An arginine projects from a loop of the target, a bacterial CIA30 family protein, at a site that also includes exposed hydrophobic side chains and a cluster of arginines on strands. A 67-residue helical minibinder was varied against this surface. None of these binders was made or assayed; all structures and binding effects are computed predictions.

Target sequence: MVVDFGAKEKPWRNIDDVVMGGVSRSQFTVKDGVGIFEGNVSLENNGGFASARSEPRDVDLRGYTGLILRVRGDGKRYGLRLRTRADFDGVSYQAPLPTKAGEWQEVRIPFADFKPVFRGQVVRGAPALDLENIKTFGFIISDKQEGPFKLEVKWVKAYAPVSQKDTASDAAPKTD

Starting binder sequence: QSDKEILKYVKEVEEAFEDQPFLNLKTNKKIYKKLKKLYKKFDNPEAQAILNRMIKEVKKAMKEQAQ

The binder met that loop arginine, target Arg119, through its first helix, the following loop and its second helix. Each trial was built on and compared with the best design so far, called the current lead.

Trial 1 introduced Asp19Gly + Lys26Ile. Binder Asp19, ending the first helix, formed salt bridges with target Arg53, Arg81 and Arg83 and a hydrogen bond with Ser51; binder Lys26 grazed target Asn46. Following these mutations, the complex showed impaired predicted binding. No reliable pose emerged, but removing a carboxylate from the arginine cluster was a likely cause.

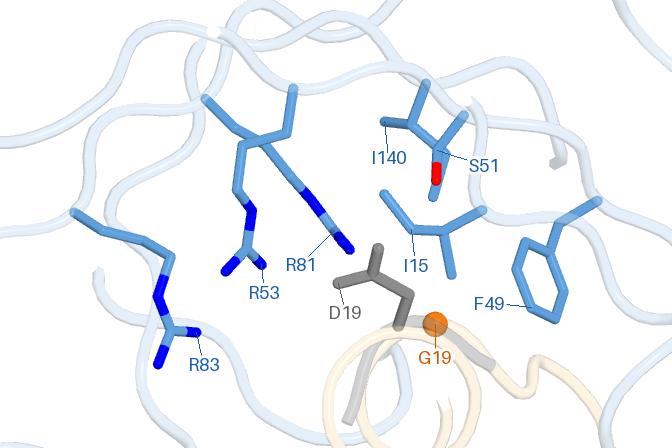
Asp19Gly near target Arg53, Arg81 and Arg83, with the old side chain gray, the new orange and target residues blue. Dashes in these pictures mark polar contacts in a single prediction; the text counts only contacts that most of the models share.

Trial 2 tested Glu15Asp + Phe22Lys. Binder Glu15 paired with target Arg13 and lay against Ile15 and Arg53, while binder loop residue Phe22 touched target Ser142 and Asp143. The predicted effect was favorable, and this became the current lead. Asp15 formed salt bridges with both Arg13 and Arg53, and Lys22 made a backbone hydrogen bond with target Arg119. The shorter acid may have fitted better between the arginines.

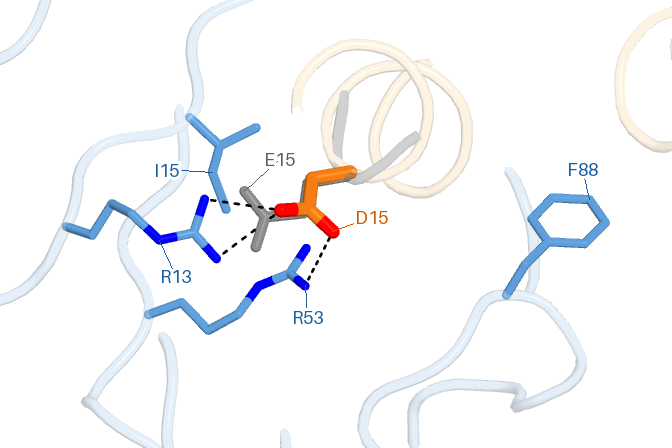
Glu15Asp with target Arg13, Ile15 and Arg53.

Trial 3 made Val13Ile + Gln20Ile. In the binder, helical Val13 rested on target Val19, and loop residue Gln20 on target Phe49. Here the mutations sharply lowered predicted binding. With no dependable pose, the cause remained open, although crowding at position 13 or lost polarity at 20 was plausible.

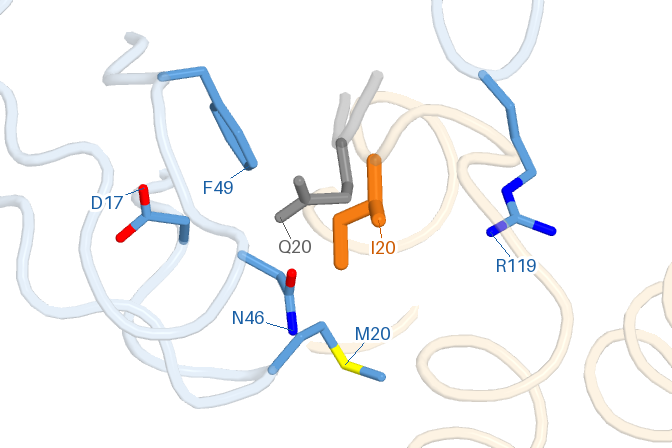
Gln20Ile with target Met20, Phe49 and Arg119.

Trial 4 introduced Ala16Ser + Leu23Val. Binder Ala16, in the first helix, lay against target Val19 and Met20; binder Leu23 brushed target Asn46 and Gly47. Following the mutations, predicted binding improved, and both were carried forward. Ser16 hydrogen-bonded to the target backbone at Asp16, Val18 and Val19, whereas Val23 made little contact. A small hydroxyl probably satisfied polar groups in this loop that a methyl could not.

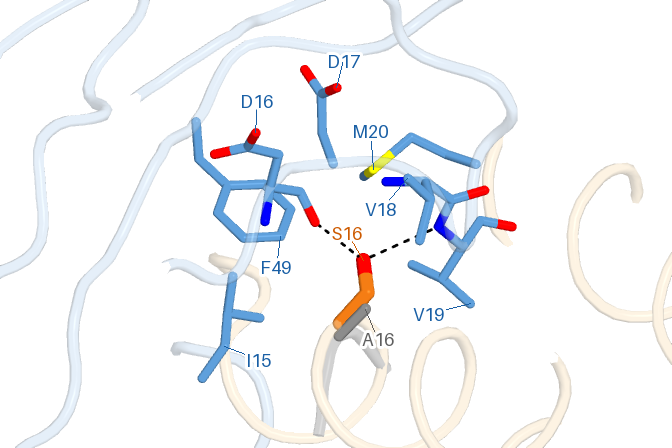
Ala16Ser with target Asp16, Val18 and Val19.

Trial 5 tested Lys22Arg + Lys30Met. Binder Lys22 shared a backbone hydrogen bond with target Arg119, and binder Lys30, in the second helix, bonded to the backbone of target Met20 and Asn45. The computed effect was unfavorable. Arg22 bonded to target Gln121 but brought positive charge close to Arg119, while Met30 simply lay on target Asn46. Repulsion and lost hydrogen bonds, including some from binder Ser16, may have contributed.

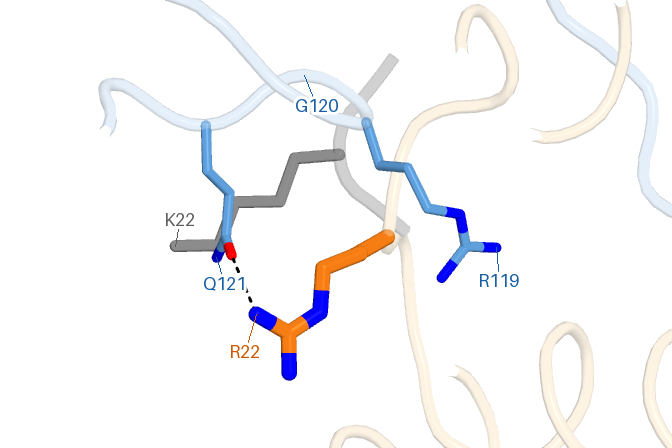
Lys22Arg with target Arg119, Gly120 and Gln121.

Trial 6 made Phe17Glu + Gln20Asp. Binder Phe17 contacted target Val19 and Arg119; binder Gln20 now touched target Met20 and Phe49 and hydrogen-bonded with Arg119 and Gly120. Here the mutations greatly lowered predicted binding. The binder could not be placed with confidence, but burying new charges beside hydrophobic residues was probably costly.

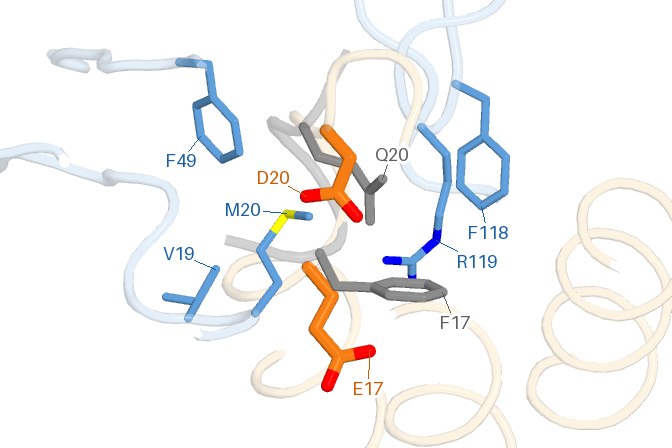
Phe17Glu + Gln20Asp with target Val19, Met20, Phe49 and Arg119.

Trial 7 introduced Phe17Tyr + Glu18Tyr in the first helix. Binder Phe17 lay on target Val19 and Arg119, and binder Glu18 by now packed only against target Gly90. Following the mutations, the complex showed improved predicted binding and became the current lead. Tyr17 kept the same partners, while Tyr18 reached target Phe88 and Phe118 as well as Gly90. Aromatic packing was the likely gain, although neither mutation was tested alone.

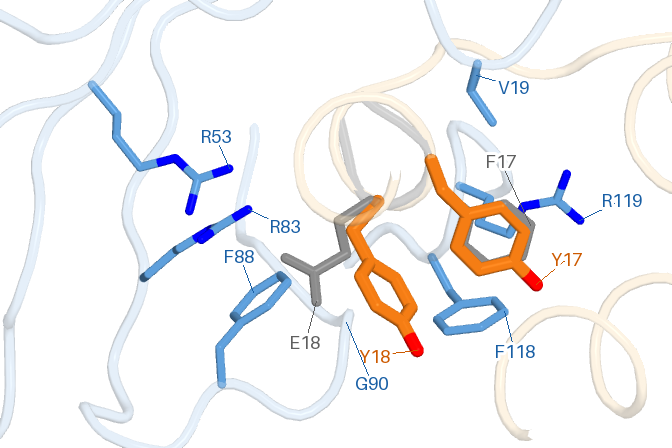
Phe17Tyr + Glu18Tyr with target Val19, Phe88, Phe118 and Arg119.

Trial 8 tested Gln20Ser + Thr27Val. Binder Gln20 engaged target Met20, Phe49, Arg119 and Gly120; binder Thr27, in the second helix, touched target Met20 and Asn46. The predicted effect was about neutral, and the current lead stood. Ser20 retained only Phe49 and the backbone bond to Gly120, while Val27 matched the contacts of the similarly shaped threonine. New backbone bonds from binder Tyr17 and Lys22 to Arg119 perhaps offset the losses.

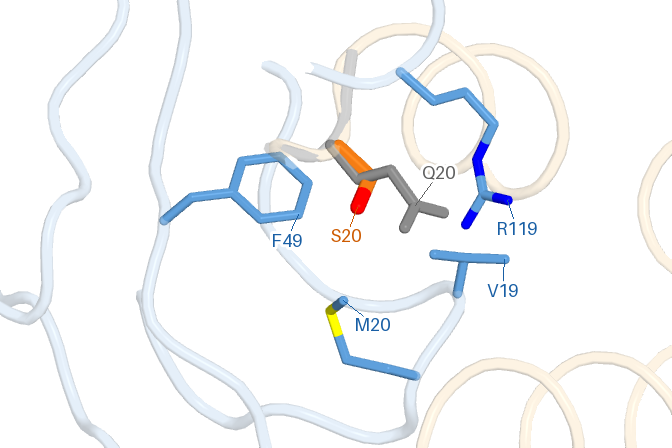
Gln20Ser with target Met20, Phe49 and Arg119.

Trial 9 made Pro21Asn + Ile31Met. The binder's loop residue Pro21 sat against target Phe49 and Ser142, and its second-helix Ile31 against target Val19 and Met20. Here the mutations lowered computed binding severely. No trustworthy pose resulted; a looser loop or a poorer fit by flexible methionine could have been responsible.

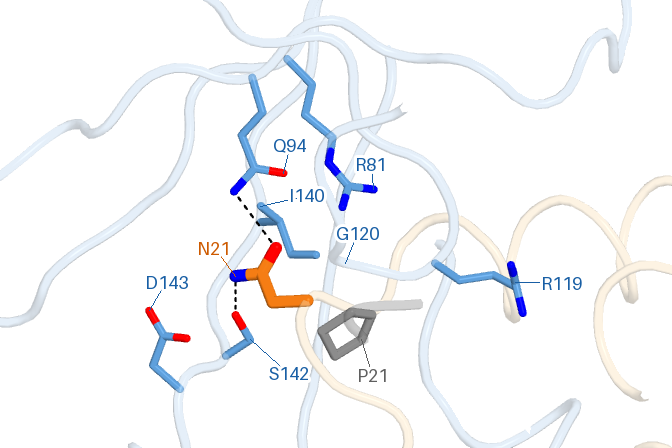
Pro21Asn with target Arg119, Ile140 and Ser142.

Trial 10 introduced Asp15Glu + Tyr18Glu, restoring the starting residues. Binder Asp15 bridged target Arg13 and Arg53, and binder Tyr18 covered target Phe88, Gly90 and Phe118. Following the reversions, predicted binding was strongly impaired. Glu15 lost the Arg53 salt bridge and Glu18 made only glancing contact, consistent with the earlier interpretations without separating them.

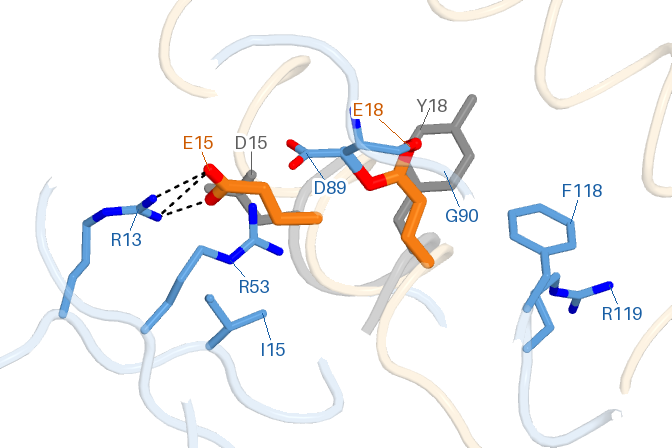
Asp15Glu + Tyr18Glu with target Arg13, Arg53, Gly90 and Phe118.

Trial 11 tested Val13Leu + Pro21Ser. Binder Val13 touched target Val19, and binder Pro21 touched target Phe49 and Ser142. The modelled effect was highly unfavorable. Leu13 shifted to target Val18, Ser21 scarcely reached the surface, and binder Gln20 lost its hydrogen bond to target Arg119. Both original residues may have helped to seat the binder.

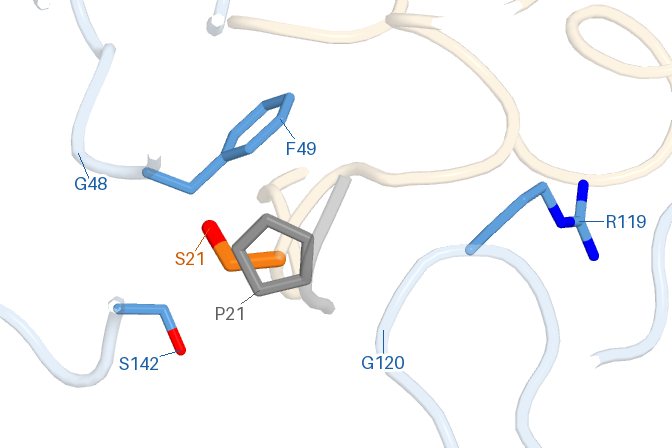
Pro21Ser with target Phe49 and Ser142.

Trial 12 made Ser16Ala + Lys22Phe. Binder Ser16 bonded to the backbone of target Asp16, Val18 and Val19, whereas binder Lys22 now only skimmed target Arg119 through Gln121. Here the mutations lowered predicted binding substantially. Ala16 rested on target Val19 and Met20 without those bonds, and Phe22 found almost nothing to pack against. Losing the hydroxyl and exposing a ring probably both mattered.

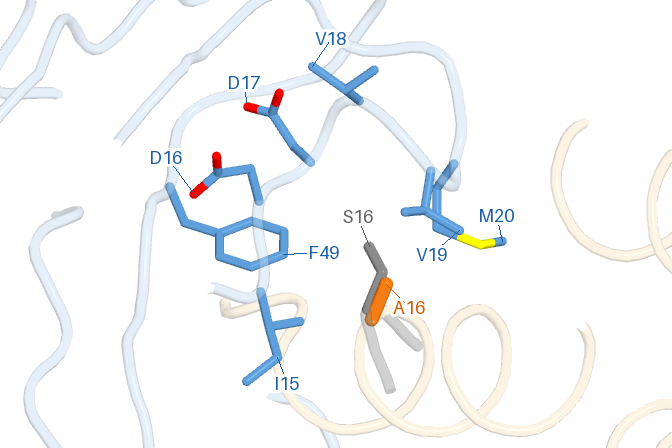
Ser16Ala with target Asp16, Val18, Val19 and Met20.

Trial 13 introduced Lys22Tyr + Lys30Glu. Binder Lys22 grazed the target's Arg119 loop, and binder Lys30 bonded to the backbone of target Met20 and Asn45. Following the mutations, modelled binding was impaired. Tyr22 gained hydrogen bonds to the backbone of target Gly48 and Lys144, but Glu30 made little contact and binder Gln20 lost its bonds to the Arg119 loop. Glutamate cannot donate to backbone carbonyls as lysine can, and the losses apparently outweighed the gains.

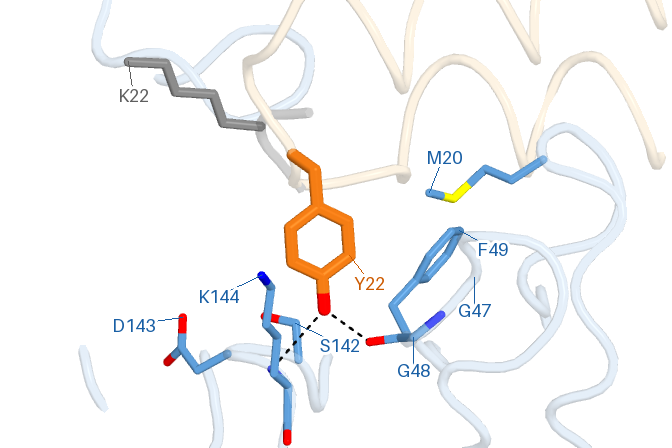
Lys22Tyr with target Met20, Gly48 and Lys144.

Trial 14 tested Tyr18Leu + Lys30Met. Binder Tyr18 lay on target Phe88, Gly90 and Phe118, while binder Lys30 held the target backbone at Met20 and Asn45. The predicted effect was unfavorable. Leu18 kept the same partners, but Met30 exchanged hydrogen bonds for packing on target Asn46. The same exchange occurred in trial 5, which cast suspicion on position 30 without clearing leucine.

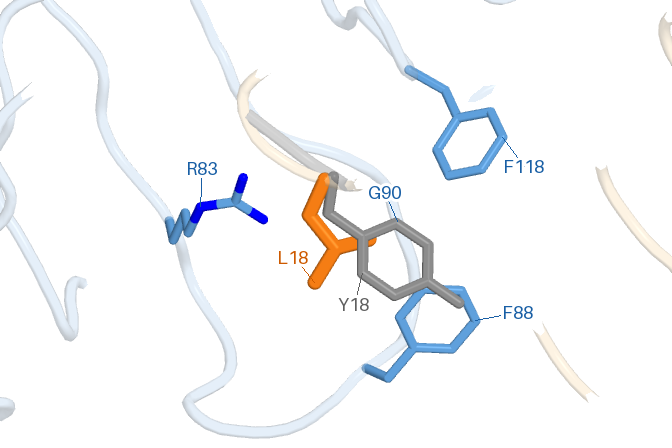
Tyr18Leu with target Phe88, Gly90 and Phe118.

Trial 15 made Gln20Glu + Lys30Arg. Binder Gln20 hydrogen-bonded with target Arg119 and Gly120, and binder Lys30 with target Met20 and Asn45. Here the mutations markedly lowered predicted binding. Glu20 touched only target Phe49, forming no salt bridge with Arg119, and Arg30 kept Asn45 but lost Met20. As in trial 6, an acid may have been poorly suited to the partly hydrophobic surroundings of position 20.

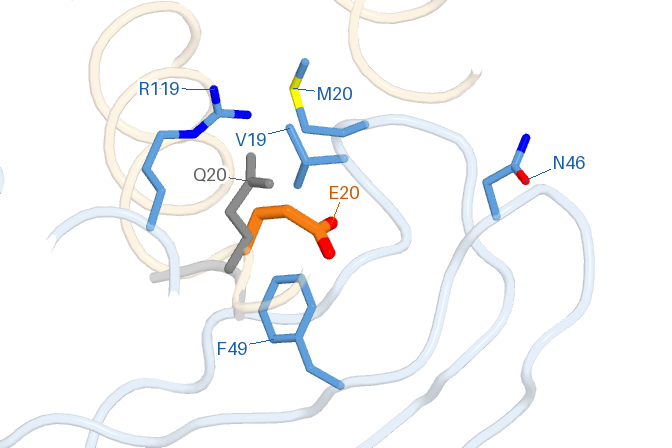
Gln20Glu with target Met20, Phe49 and Arg119.

Trial 16 introduced Lys22Glu + Lys26Tyr. These binder lysines lightly touched the target's Arg119 loop and Asn46, respectively. Following the mutations, the complex showed greatly impaired predicted binding. Glu22 paired with target Lys144 and Tyr26 lay on Asn46, contacts that did not explain the decline. The cost may have been indirect, since binder Tyr18, Gln20 and Lys30 each lost contact with part of the site.

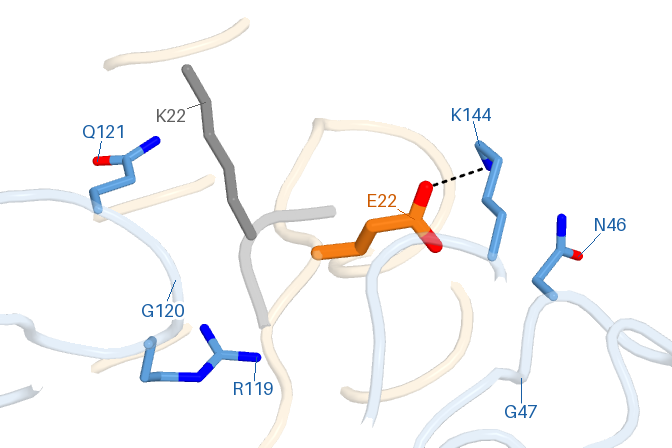
Lys22Glu with target Arg119, Gln121 and Lys144.

Trial 17 tested Asp15Ser + Tyr18Met. Binder Asp15 paired with target Arg13 and Arg53; binder Tyr18 contacted target Phe88, Gly90 and Phe118. The computed effect was strongly unfavorable. Met18 preserved those partners, whereas Ser15 touched only target Ile15. Lost charge pairing was the likeliest explanation, though methionine may also have packed less well than a ring.

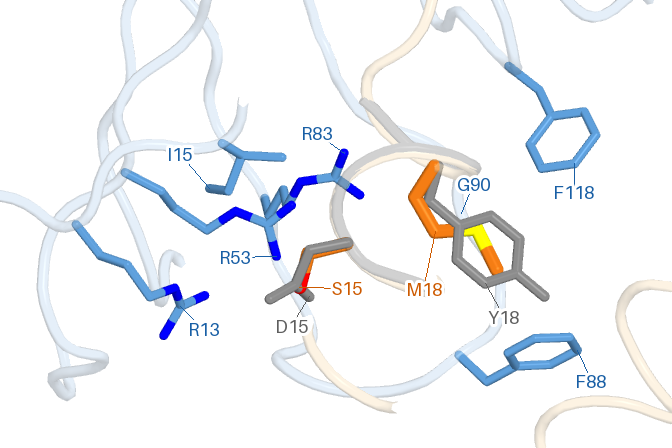
Asp15Ser + Tyr18Met with target Arg13, Arg53, Phe88 and Phe118.

Trial 18 made Glu12Asp + Pro21Ile. Binder Glu12, in the first helix, brushed target Val18, and binder Pro21 rested on target Phe49 and Ser142. Here the mutations lowered predicted binding. Asp12 remained peripheral, while Ile21 packed against target Met20, Gly48 and Phe49. Binder Lys30 and Lys34 lost contacts, suggesting that replacing the rigid proline shifted the second helix.

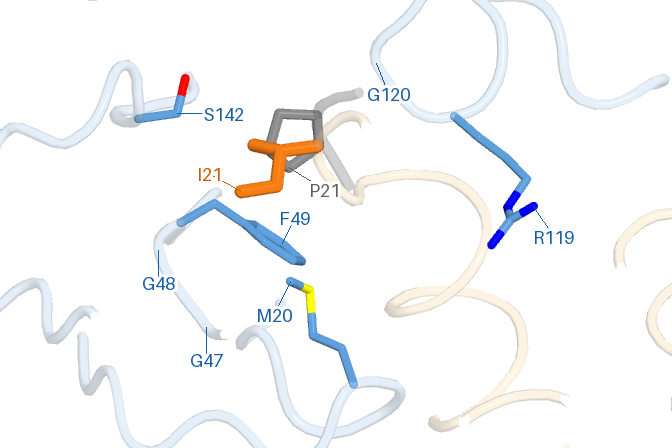
Pro21Ile with target Met20, Gly48 and Phe49.

The best design overall was that of trial 7, carrying Glu15Asp + Ala16Ser + Phe17Tyr + Glu18Tyr + Phe22Lys + Leu23Val. Its predicted binding was far better than that of the start, and its interface was modelled with confidence.

Final binder sequence: QSDKEILKYVKEVEDSYYDQPKVNLKTNKKIYKKLKKLYKKFDNPEAQAILNRMIKEVKKAMKEQAQ

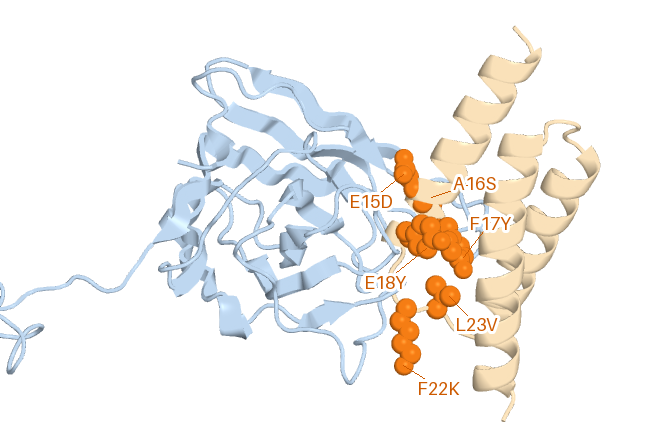
The final complex, with the target pale blue, the binder pale orange and side chains that differ from the start as orange spheres.

The predictions favored an interface centered on binder positions 15 to 21, although paired mutations left each individual preference an inference. Aspartates at 15 and 19 complemented target Arg13, Arg53, Arg81 and Arg83. A small hydroxyl at 16 suited the backbone of the target's Asp16 to Val19 loop. Aromatic rings were favored at 17, against target Val19 and Arg119, and at 18, against target Phe88 and Phe118. A neutral polar residue at 20, glutamine or serine, and proline at 21 suited target Phe49. Around this core, the favored binder kept Val13 and Ile31 against target Val19, and lysine at 30 to donate hydrogen bonds to the target backbone.

The predictions disfavored removing either aspartate, placing acids at 17, 18 or 20, enlarging position 13, and replacing the proline or the lysines at 22 and 30. Despite the site's many arginines, added negative charge offered no general advantage, and new peripheral contacts seldom made up for a disturbed core.